# Substitutions in a minibinder against NADPH-quinone reductase

The target was NADPH-quinone reductase from Lactobacillaceae.

Target sequence: MQTLIIVAHPELARSNTQPFFKAAIENFSNVTWHPLVADFNVEQEQSLLLQNDRIILEFPLYWYSAPALLKQWMDTVMTTKFATGHQYALEGKELGIVVSTGDNGNAFQAGAAEKFTISELMRPFEAFANKTKMMYLPILAVHQFLYLEPDAQQRLLVAYQQYATNVGALEHHHHHH

Starting binder sequence: MKFRTREERERYELFEFFKSIMEKALERGSYELFALWVKVASEKFPEYSKELLEFLKRLARRQ

Structure prediction before any mutation:
């Protein structure tokens, strides 16, 4: 299984979290770390998508959504002709989300400071996956990575590695065979 | 230490924060995490590479 990580961070060189995630997967030959640049080539991006089985969108939460860079990439790369229409070039591929926040995870729930769960805020990506016939994976939410206790940081990095490489990521809750 | 810009001061404060996490990871016996933080810091803050080396030497002498 081949995995493509679309890293949509508008100030990636200033990111404090992304270097740890890059380092966690850089030795996996079946994982491609692909930081977006503003002047990407549409045909090259589409070719990269076609070469991979799992597509992970990785970004910081900006104003309850993705950064403008990711929206620009999706609007121009995921054309109706390519992603839907008669081609459905992404059909059967997996769509994952790795979203990082500067807030405690407990803030993202009914009755808490941010009111809405991460899943609720990512609904547009779920809608995209449904429209394009992709398999929508459970979201990996990363809350305040730098401030986690060391054991929690280590567990999250392992979870990220598994999210990128593990076949049947949706099946982690099943047991017995 | 004197900083010429706000950005230079913020980078140094972040470097100091990285060193504090390295100490915490080492104190907890999380040696893989410690090594990862050292690696990331050396790549992120090349301008502080000498200070990082001296800091690591001090940590090694404490052990």
């Amino acid at each position: 299984m081949q995995t493509l990580i679309i890293v949509a961070h508008p100030e990636l060189a200033r990111s404090n979290t992304q270097p740890f995630f890059k380092a966690a997967i850089e030795n996996f030959s079946n994982v491609t770390w692909h930081p977006l640049v503003a002047d990407f080539n549409v045909e090259q991006e589409q070719s990269l998508l076609l070469q991979n089985d799992r597509i992970i969108l990785e970004f910081p939460l900006y104003w309850y959504s993705a950064p403008a860079l990711l929206k620009q990439w999706m609007d121009t790369v995921m054309t109706t002709k390519f992603a839907t229409g008669h081609q459905y070039a992404l059909e059967g591929k997996e769509l994952g989300i790795v979203v990082s926040t500067g807030d405690n995870g407990n803030a993202f729930q009914a009755g808490a400071a941010e009111k809405f769960t991460i899943s609720e805020l990512m609904r547009p990506f779920e809608a995209f996956a449904n429209k394009t016939k992709m398999m929508y994976l459970p979201i990996l939410a990363v809350h305040q990575f730098l401030y986690l206790e060391p054991d929690a940081q280590q567990r999250l990095l392992v979870a990220y590695q598994q999210y990128a490489t593990n076949v049947g990521a949706l099946e982690h809750h099943h047991h017995h065979h | 230490m004197k900083f010429r810009t706000r950005e230079e001061r913020e980078r140094y404060e972040l470097f100091e924060f990285f060193k504090s996490i390295m100490e915490k990871a080492l104190e907890r016996g999380s040696y893989e995490l410690f090594a990862l933080w050292v690696k990331v810091a050396s790549e992120k803050f090349p301008e502080y590479s000498k200070e990082l080396l001296e800091f690591l030497k001090r940590l090694a002498r404490r052990q």

All structures and effects on binding were predicted computationally, and none was measured.

## 1. W37->I

The first candidate carried W37->I in the binder's second helix. The starting design could not be placed reliably on the target, so W37 had no assignable contacts. Once W37->I was introduced, the design became a tighter binder in the prediction, and the substitution was kept.

The complex now had a defined arrangement, with I37 resting against target F20. A compact, branched hydrocarbon probably fitted beside this aromatic ring more easily than the bulky indole of tryptophan.

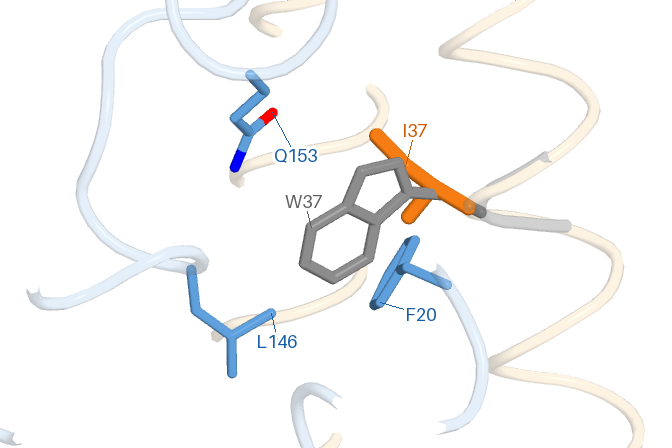
W37->I near target F20, L146 and Q153, with the old side chain in gray, the new one in orange and target residues in blue. These views use one predicted model apiece and draw its polar contacts as dashes; the text follows the consensus of the predictions, so the two can differ.

## 2. V40->D

Binder V40, one turn further along the second helix, lay against target P19 and F20. Following V40->D, the candidate was predicted to bind far more weakly than the best design so far, and valine was retained.

The binder no longer settled into a reliable position. Burying a carboxylate against proline and phenylalanine would strip it of water without supplying a polar partner, which may explain the loss.

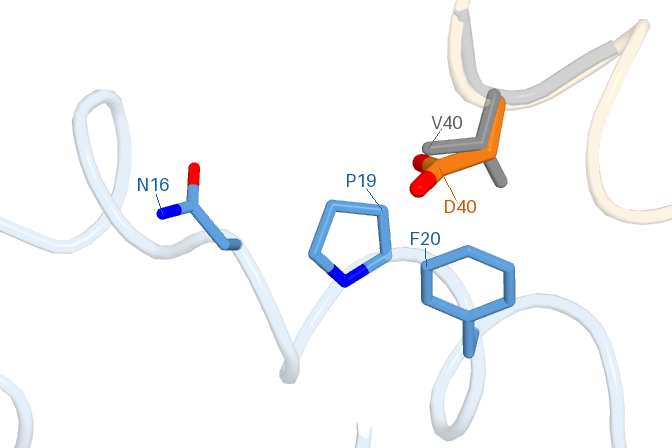
V40->D near target N16, P19 and F20, with the variant superimposed on the earlier design's pose.

## 3. V40->M

V40->M replaced the same valine, in contact with target P19 and F20, with a longer nonpolar residue. The computed result was much weaker binding, and the candidate was dropped.

Again, no dependable complex emerged. Since methionine is uncharged and hydrophobic, the position appeared to depend on the small size or branched shape of valine as well as its nonpolar character.

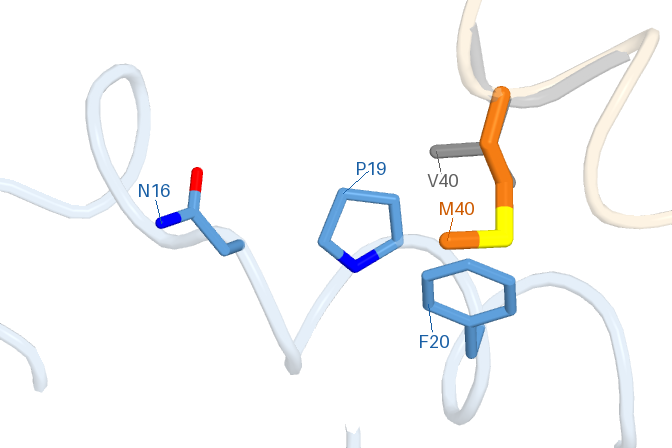
V40->M overlaid on the earlier design's pose, beside target N16, P19 and F20.

## 4. L33->Q

Binder L33, early in the second helix, sat against target P150 and Q153. With L33->Q, predicted binding went down, so leucine stayed.

The binder adopted a different pose, in which Q33 hydrogen-bonded to the backbone of target S15, on another part of the surface. Leucine probably helped hold the binder over P150, and the new polar contact did not appear to make up for that packing.

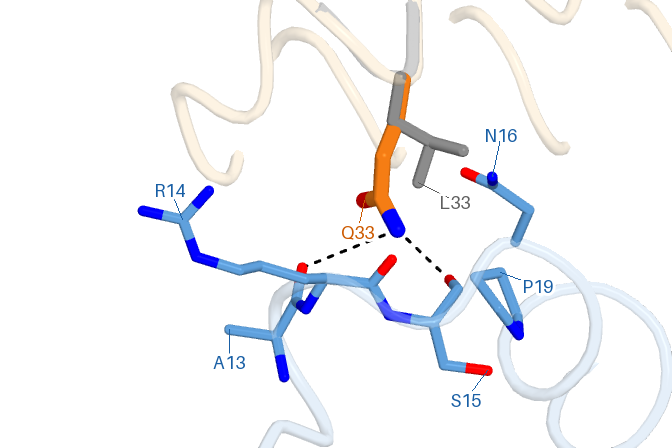
L33->Q near target A13, R14, S15, N16 and P19, with the old binder superimposed on the new pose.

## 5. L14->T/K24->R

Both substitutions lay in the binder's first helix. L14 had packed against target N16, while K24 had formed a salt bridge with target E149 and touched P150. L14->T/K24->R was predicted to be favorable for binding, and both were carried forward.

T14 only grazed N16, and R24 kept the P150 contact without the salt bridge. Elsewhere, binder E10 paired with target R14, and binder F18 exchanged its contact with target L146 for one with N16. A small polar threonine may suit the neighborhood of an asparagine better than leucine, but the contacts gave no clear explanation, and neither substitution could be credited alone.

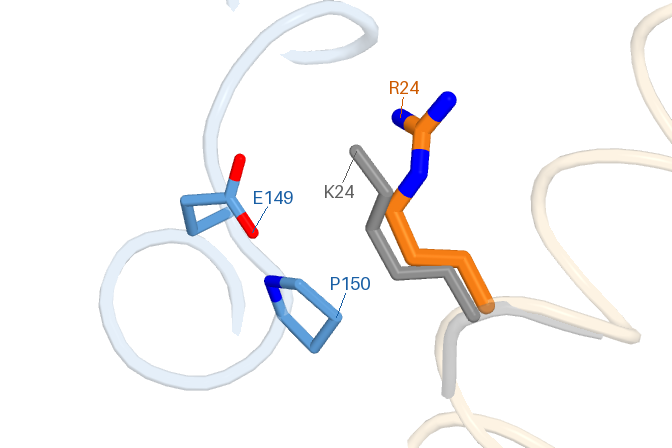
K24->R beside target E149 and P150.

## 6. A25->L/S30->V

Binder A25, in the first helix, made marginal contact with target P150. S30, in the loop between the binder's helices, brushed P150 and D151. Once A25->L/S30->V was introduced, the design became a much weaker binder in the prediction, and the pair was discarded.

Both new side chains packed against P150, and binder I21 closed onto target L146. However, binder L33 lost its contact with P150, and the bridge from binder E10 to target R14 disappeared. The enlarged residues may have crowded L33 away from the proline, although their separate effects were unknown.

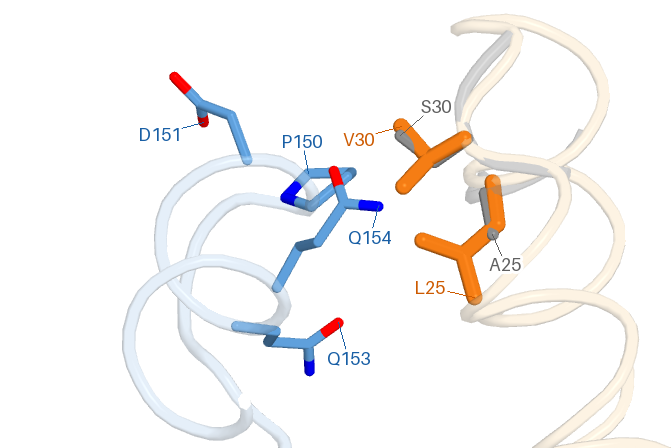
S30->V and A25->L near target P150, D151, Q153 and Q154.

## 7. F17->W/I21->L

In the binder's first helix, F17 rested on target L146 and Y147, and I21 lightly touched L146. Following F17->W/I21->L, the candidate was predicted to bind about as strongly as before. The best design so far was left unchanged.

W17 covered the same residues as phenylalanine, while L21 only skimmed L146 and Q153. The salt bridge between binder E10 and target R14 was lost. Both exchanges preserved the class of side chain and added little packing, which was consistent with the similar outcome.

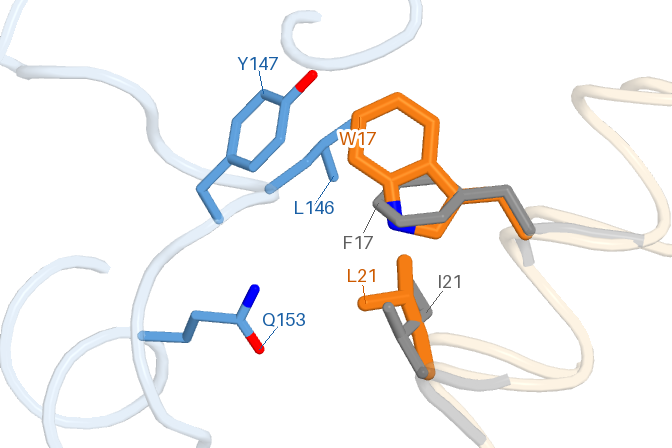
F17->W and I21->L near target L146, Y147 and Q153.

## 8. R11->D/S30->L

Binder R11, in the first helix, had no persistent contact with the target, and loop residue S30 only brushed target P150 and D151. The computed effect of R11->D/S30->L was tighter binding, and this candidate became the best design so far.

L30 packed against P150 and D151, and D11 came into slight contact with target R14. Binder E7 gained contact with R14 and binder L36 with target A23, while binder F18 returned from target N16 to L146. Replacing a positive charge with a negative one near R14 plausibly improved the electrostatics, and leucine offered more nonpolar surface to the proline. Either or both could have produced the gain.

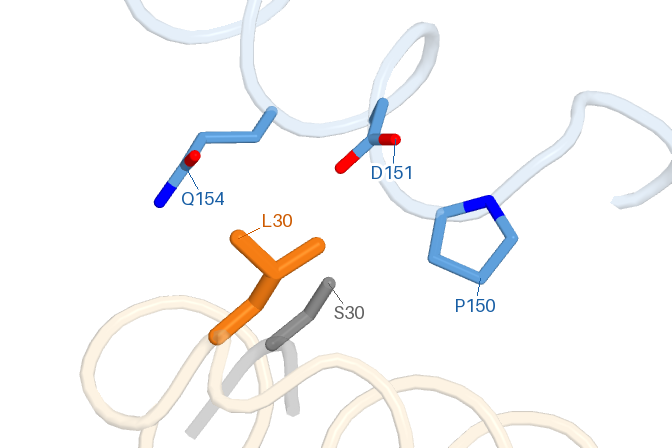
S30->L beside target P150, D151 and Q154.

## 9. L30->K/K44->L

Binder L30 lay against target P150 and D151. K44, in the binder's second helix, packed against target N16 and hydrogen-bonded both to it and to the backbone of S15. With L30->K/K44->L, predicted binding fell sharply, and neither substitution was kept.

The pose shifted. K30 touched only D151, without forming a salt bridge, and L44 still met N16 but had no side-chain donor for hydrogen bonds. Binder L36 left target A23, and binder K39 lost its salt bridge with target E26. The pair probably weakened both a nonpolar and a polar anchor, in unknown proportions.

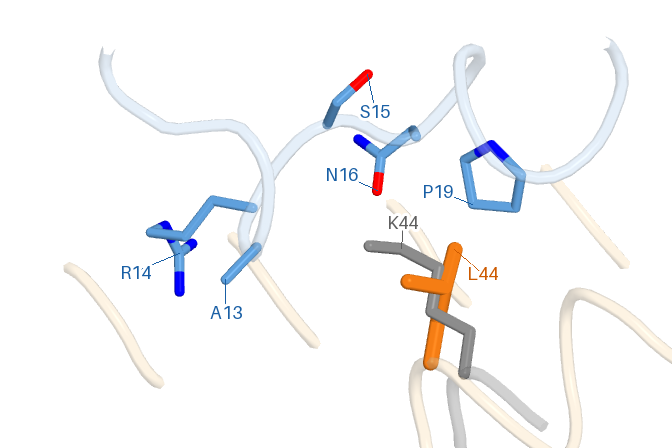
K44->L near target A13, R14, S15, N16 and P19.

## 10. V40->F

V40->F placed an aromatic ring where the binder's valine met target P19 and F20. The substitution was predicted to be strongly unfavorable for binding and was rejected.

F40 kept those contacts and also reached target A23, and binder A25 gained contact with target P150. However, binder E7, R28 and L33 lost their packing against target R14, P150 and Q153, respectively. The ring may have acted as a wedge that disturbed distant parts of the interface. Together with the aspartate and methionine results, this suggested a snug site for a small nonpolar residue.

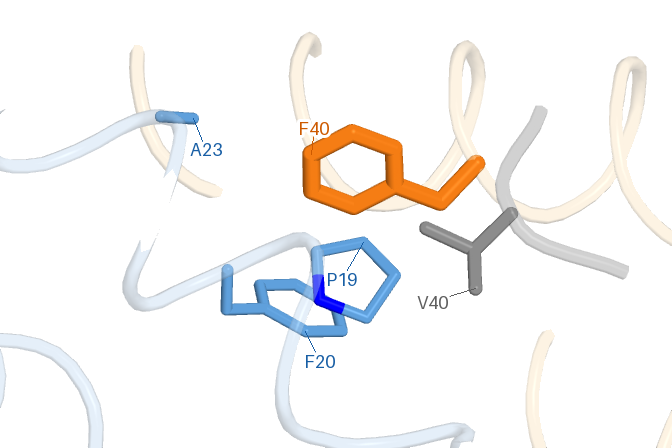
V40->F beside target P19, F20 and A23.

## 11. R28->M

Binder R28, near the end of the first helix, lay against target P150 and formed a salt bridge with D151. Once R28->M was introduced, the design became a weaker binder in the prediction, so arginine was retained.

M28 packed against both residues but had no charge to pair with the aspartate. Binder F18 gained contact with target N16, and binder L36 lost contact with A23. Arginine probably suited the site because its aliphatic stem covered the proline while its charged tip engaged the adjacent acid.

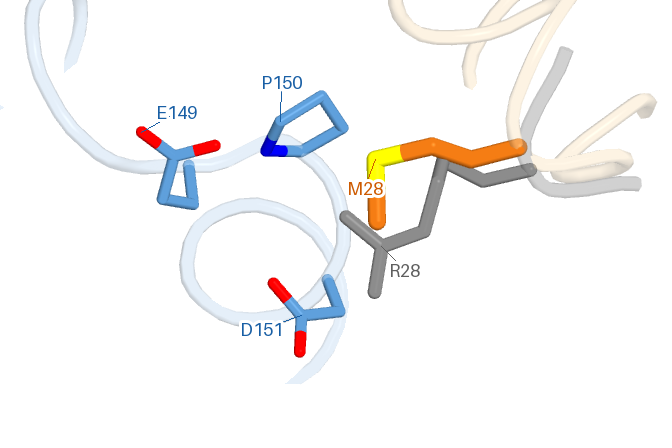
R28->M near target E149, P150 and D151.

## 12. I21->M

Binder I21, in the first helix, reached only the edges of target F20, L146 and Q153. Following I21->M, the candidate was predicted to bind more strongly, and it became the best design so far.

M21 packed against both F20 and L146. Binder T14 also settled against target N16, although binder E43 came close to the similarly charged target E26. The longer, flexible methionine probably filled a nonpolar gap that isoleucine, and leucine in candidate 7, could not span.

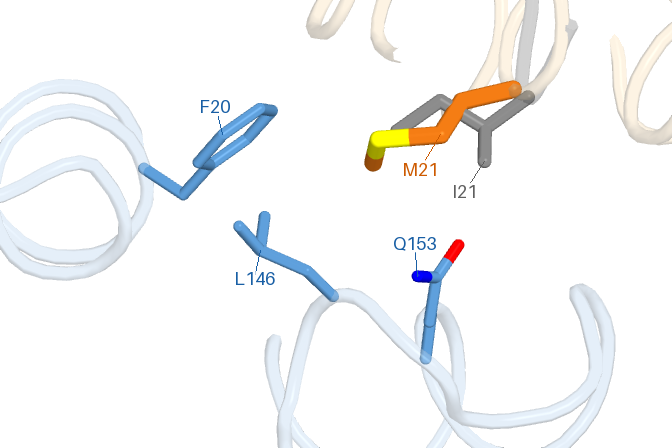
I21->M near target F20, L146 and Q153.

## 13. L36->M

Binder L36, in the second helix, rested on target A23. The computed effect of L36->M was essentially unaltered binding, and leucine stayed in place.

M36 touched target F20, A24 and L157 as well as A23. The salt bridge from binder E10 to target R14 was lost, but so was the unfavorable approach of binder E43 to target E26. Gains and losses may have cancelled, and broader contact alone did not improve the prediction.

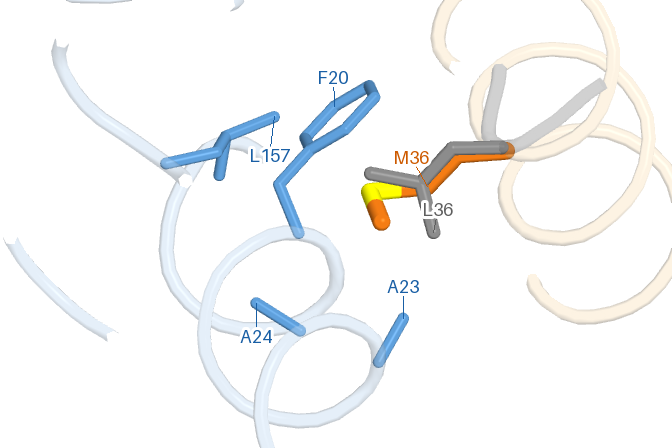
L36->M near target F20, A23, A24 and L157.

## 14. M21->E

M21->E put an acid in place of the binder methionine that lay against target F20 and L146. Predicted binding went down, and methionine was retained.

E21 made only glancing contact with target L146, L148 and Q153. Binder T14 and F18 also lost their packing against target N16 and L146, respectively. Glutamate is similar to methionine in length, so the result suggested that this site required hydrophobicity as well as reach.

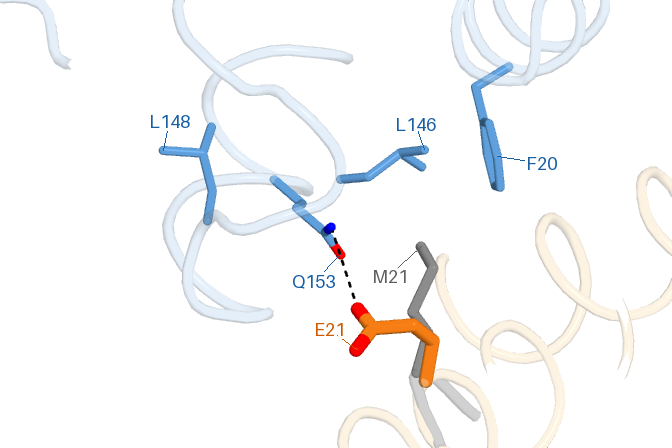
M21->E near target F20, L146, L148 and Q153.

## 15. E7->M

Binder E7, early in the first helix, packed against target R14 without forming a salt bridge. E7->M was predicted to be roughly neutral for binding and was not carried forward.

M7 lay against R14 in the same way, and no other contacts changed. The charge at this position appeared dispensable, perhaps because binder E10 and D11 already provided acidic partners for the arginine.

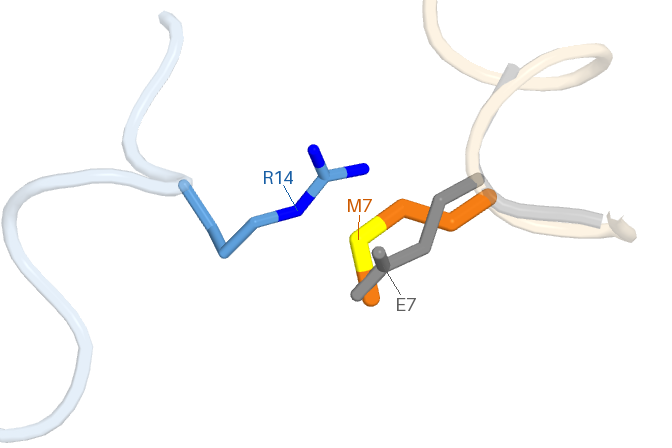
E7->M beside target R14.

## 16. L36->V/I37->W

These neighbors in the binder's second helix contacted target A23 (L36) and F20 (I37). Once L36->V/I37->W was introduced, the design became a weaker binder in the prediction, and the pair was not kept.

V36 touched F20 instead of A23. W37 spread across target F20, L146 and Q153 and hydrogen-bonded to Q153, while binder L33 gained contact with target Q154. However, binder T14, F18 and M21 lost their packing against target N16, L146 and F20, respectively. Tryptophan may have competed with the first helix for the same nonpolar surface. That reading agreed with candidate 1, although L36->V could also have contributed.

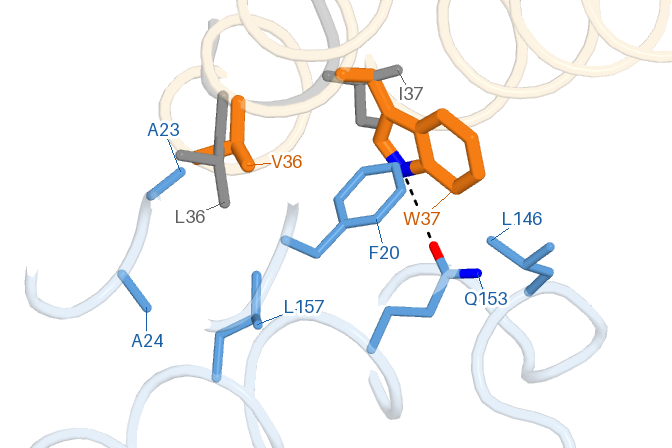
L36->V and I37->W near target F20, A23, A24, L146, Q153 and L157.

## Final design

The best design overall was candidate 12, which carried R11->D/L14->T/I21->M/K24->R/S30->L/W37->I. It was predicted to bind far better than the starting design, and its interface was modelled with confidence.

Final binder sequence: MKFRTREEREDYETFEFFKSMMERALERGLYELFALIVKVASEKFPEYSKELLEFLKRLARRQ

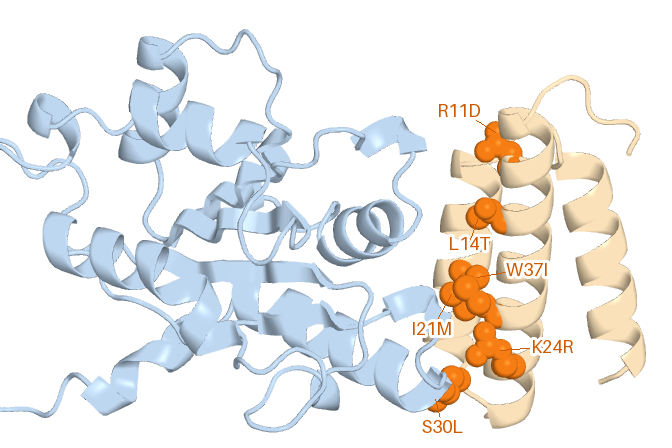
The whole final complex, with the target in pale blue, the binder in pale orange and side chains that differ from the start as orange spheres.

## What the predictions favored

The predictions favored closely fitted nonpolar side chains over target P19, F20, L146 and Y147. Binder position 40 did best with a small valine, position 37 with a compact isoleucine and position 21 with a long, flexible methionine. Aromatic F17 and F18 completed this region, and L36 covered neighboring target A23.

Around target P150, the preferred arrangement combined binder L30 and L33 with R28, which in the final design formed salt bridges with target E149 and D151. At the polar margins, binder E10 and D11 paired with target R14, K39 paired with target E26, and K44 hydrogen-bonded to the backbone of target S15. Support for L30, D11 and K44 came only from paired substitutions, and the E10 bridge could be lost with little predicted net cost.

The predictions argued against acids at binder positions 21 and 40, a polar residue at 33, loss of the positive charge at 28, and extra bulk at 40 or 37. Enlarging positions 25 and 30 together was also disfavored. Added contacts tended to help only when the existing packing on target F20, L146 and P150 was preserved.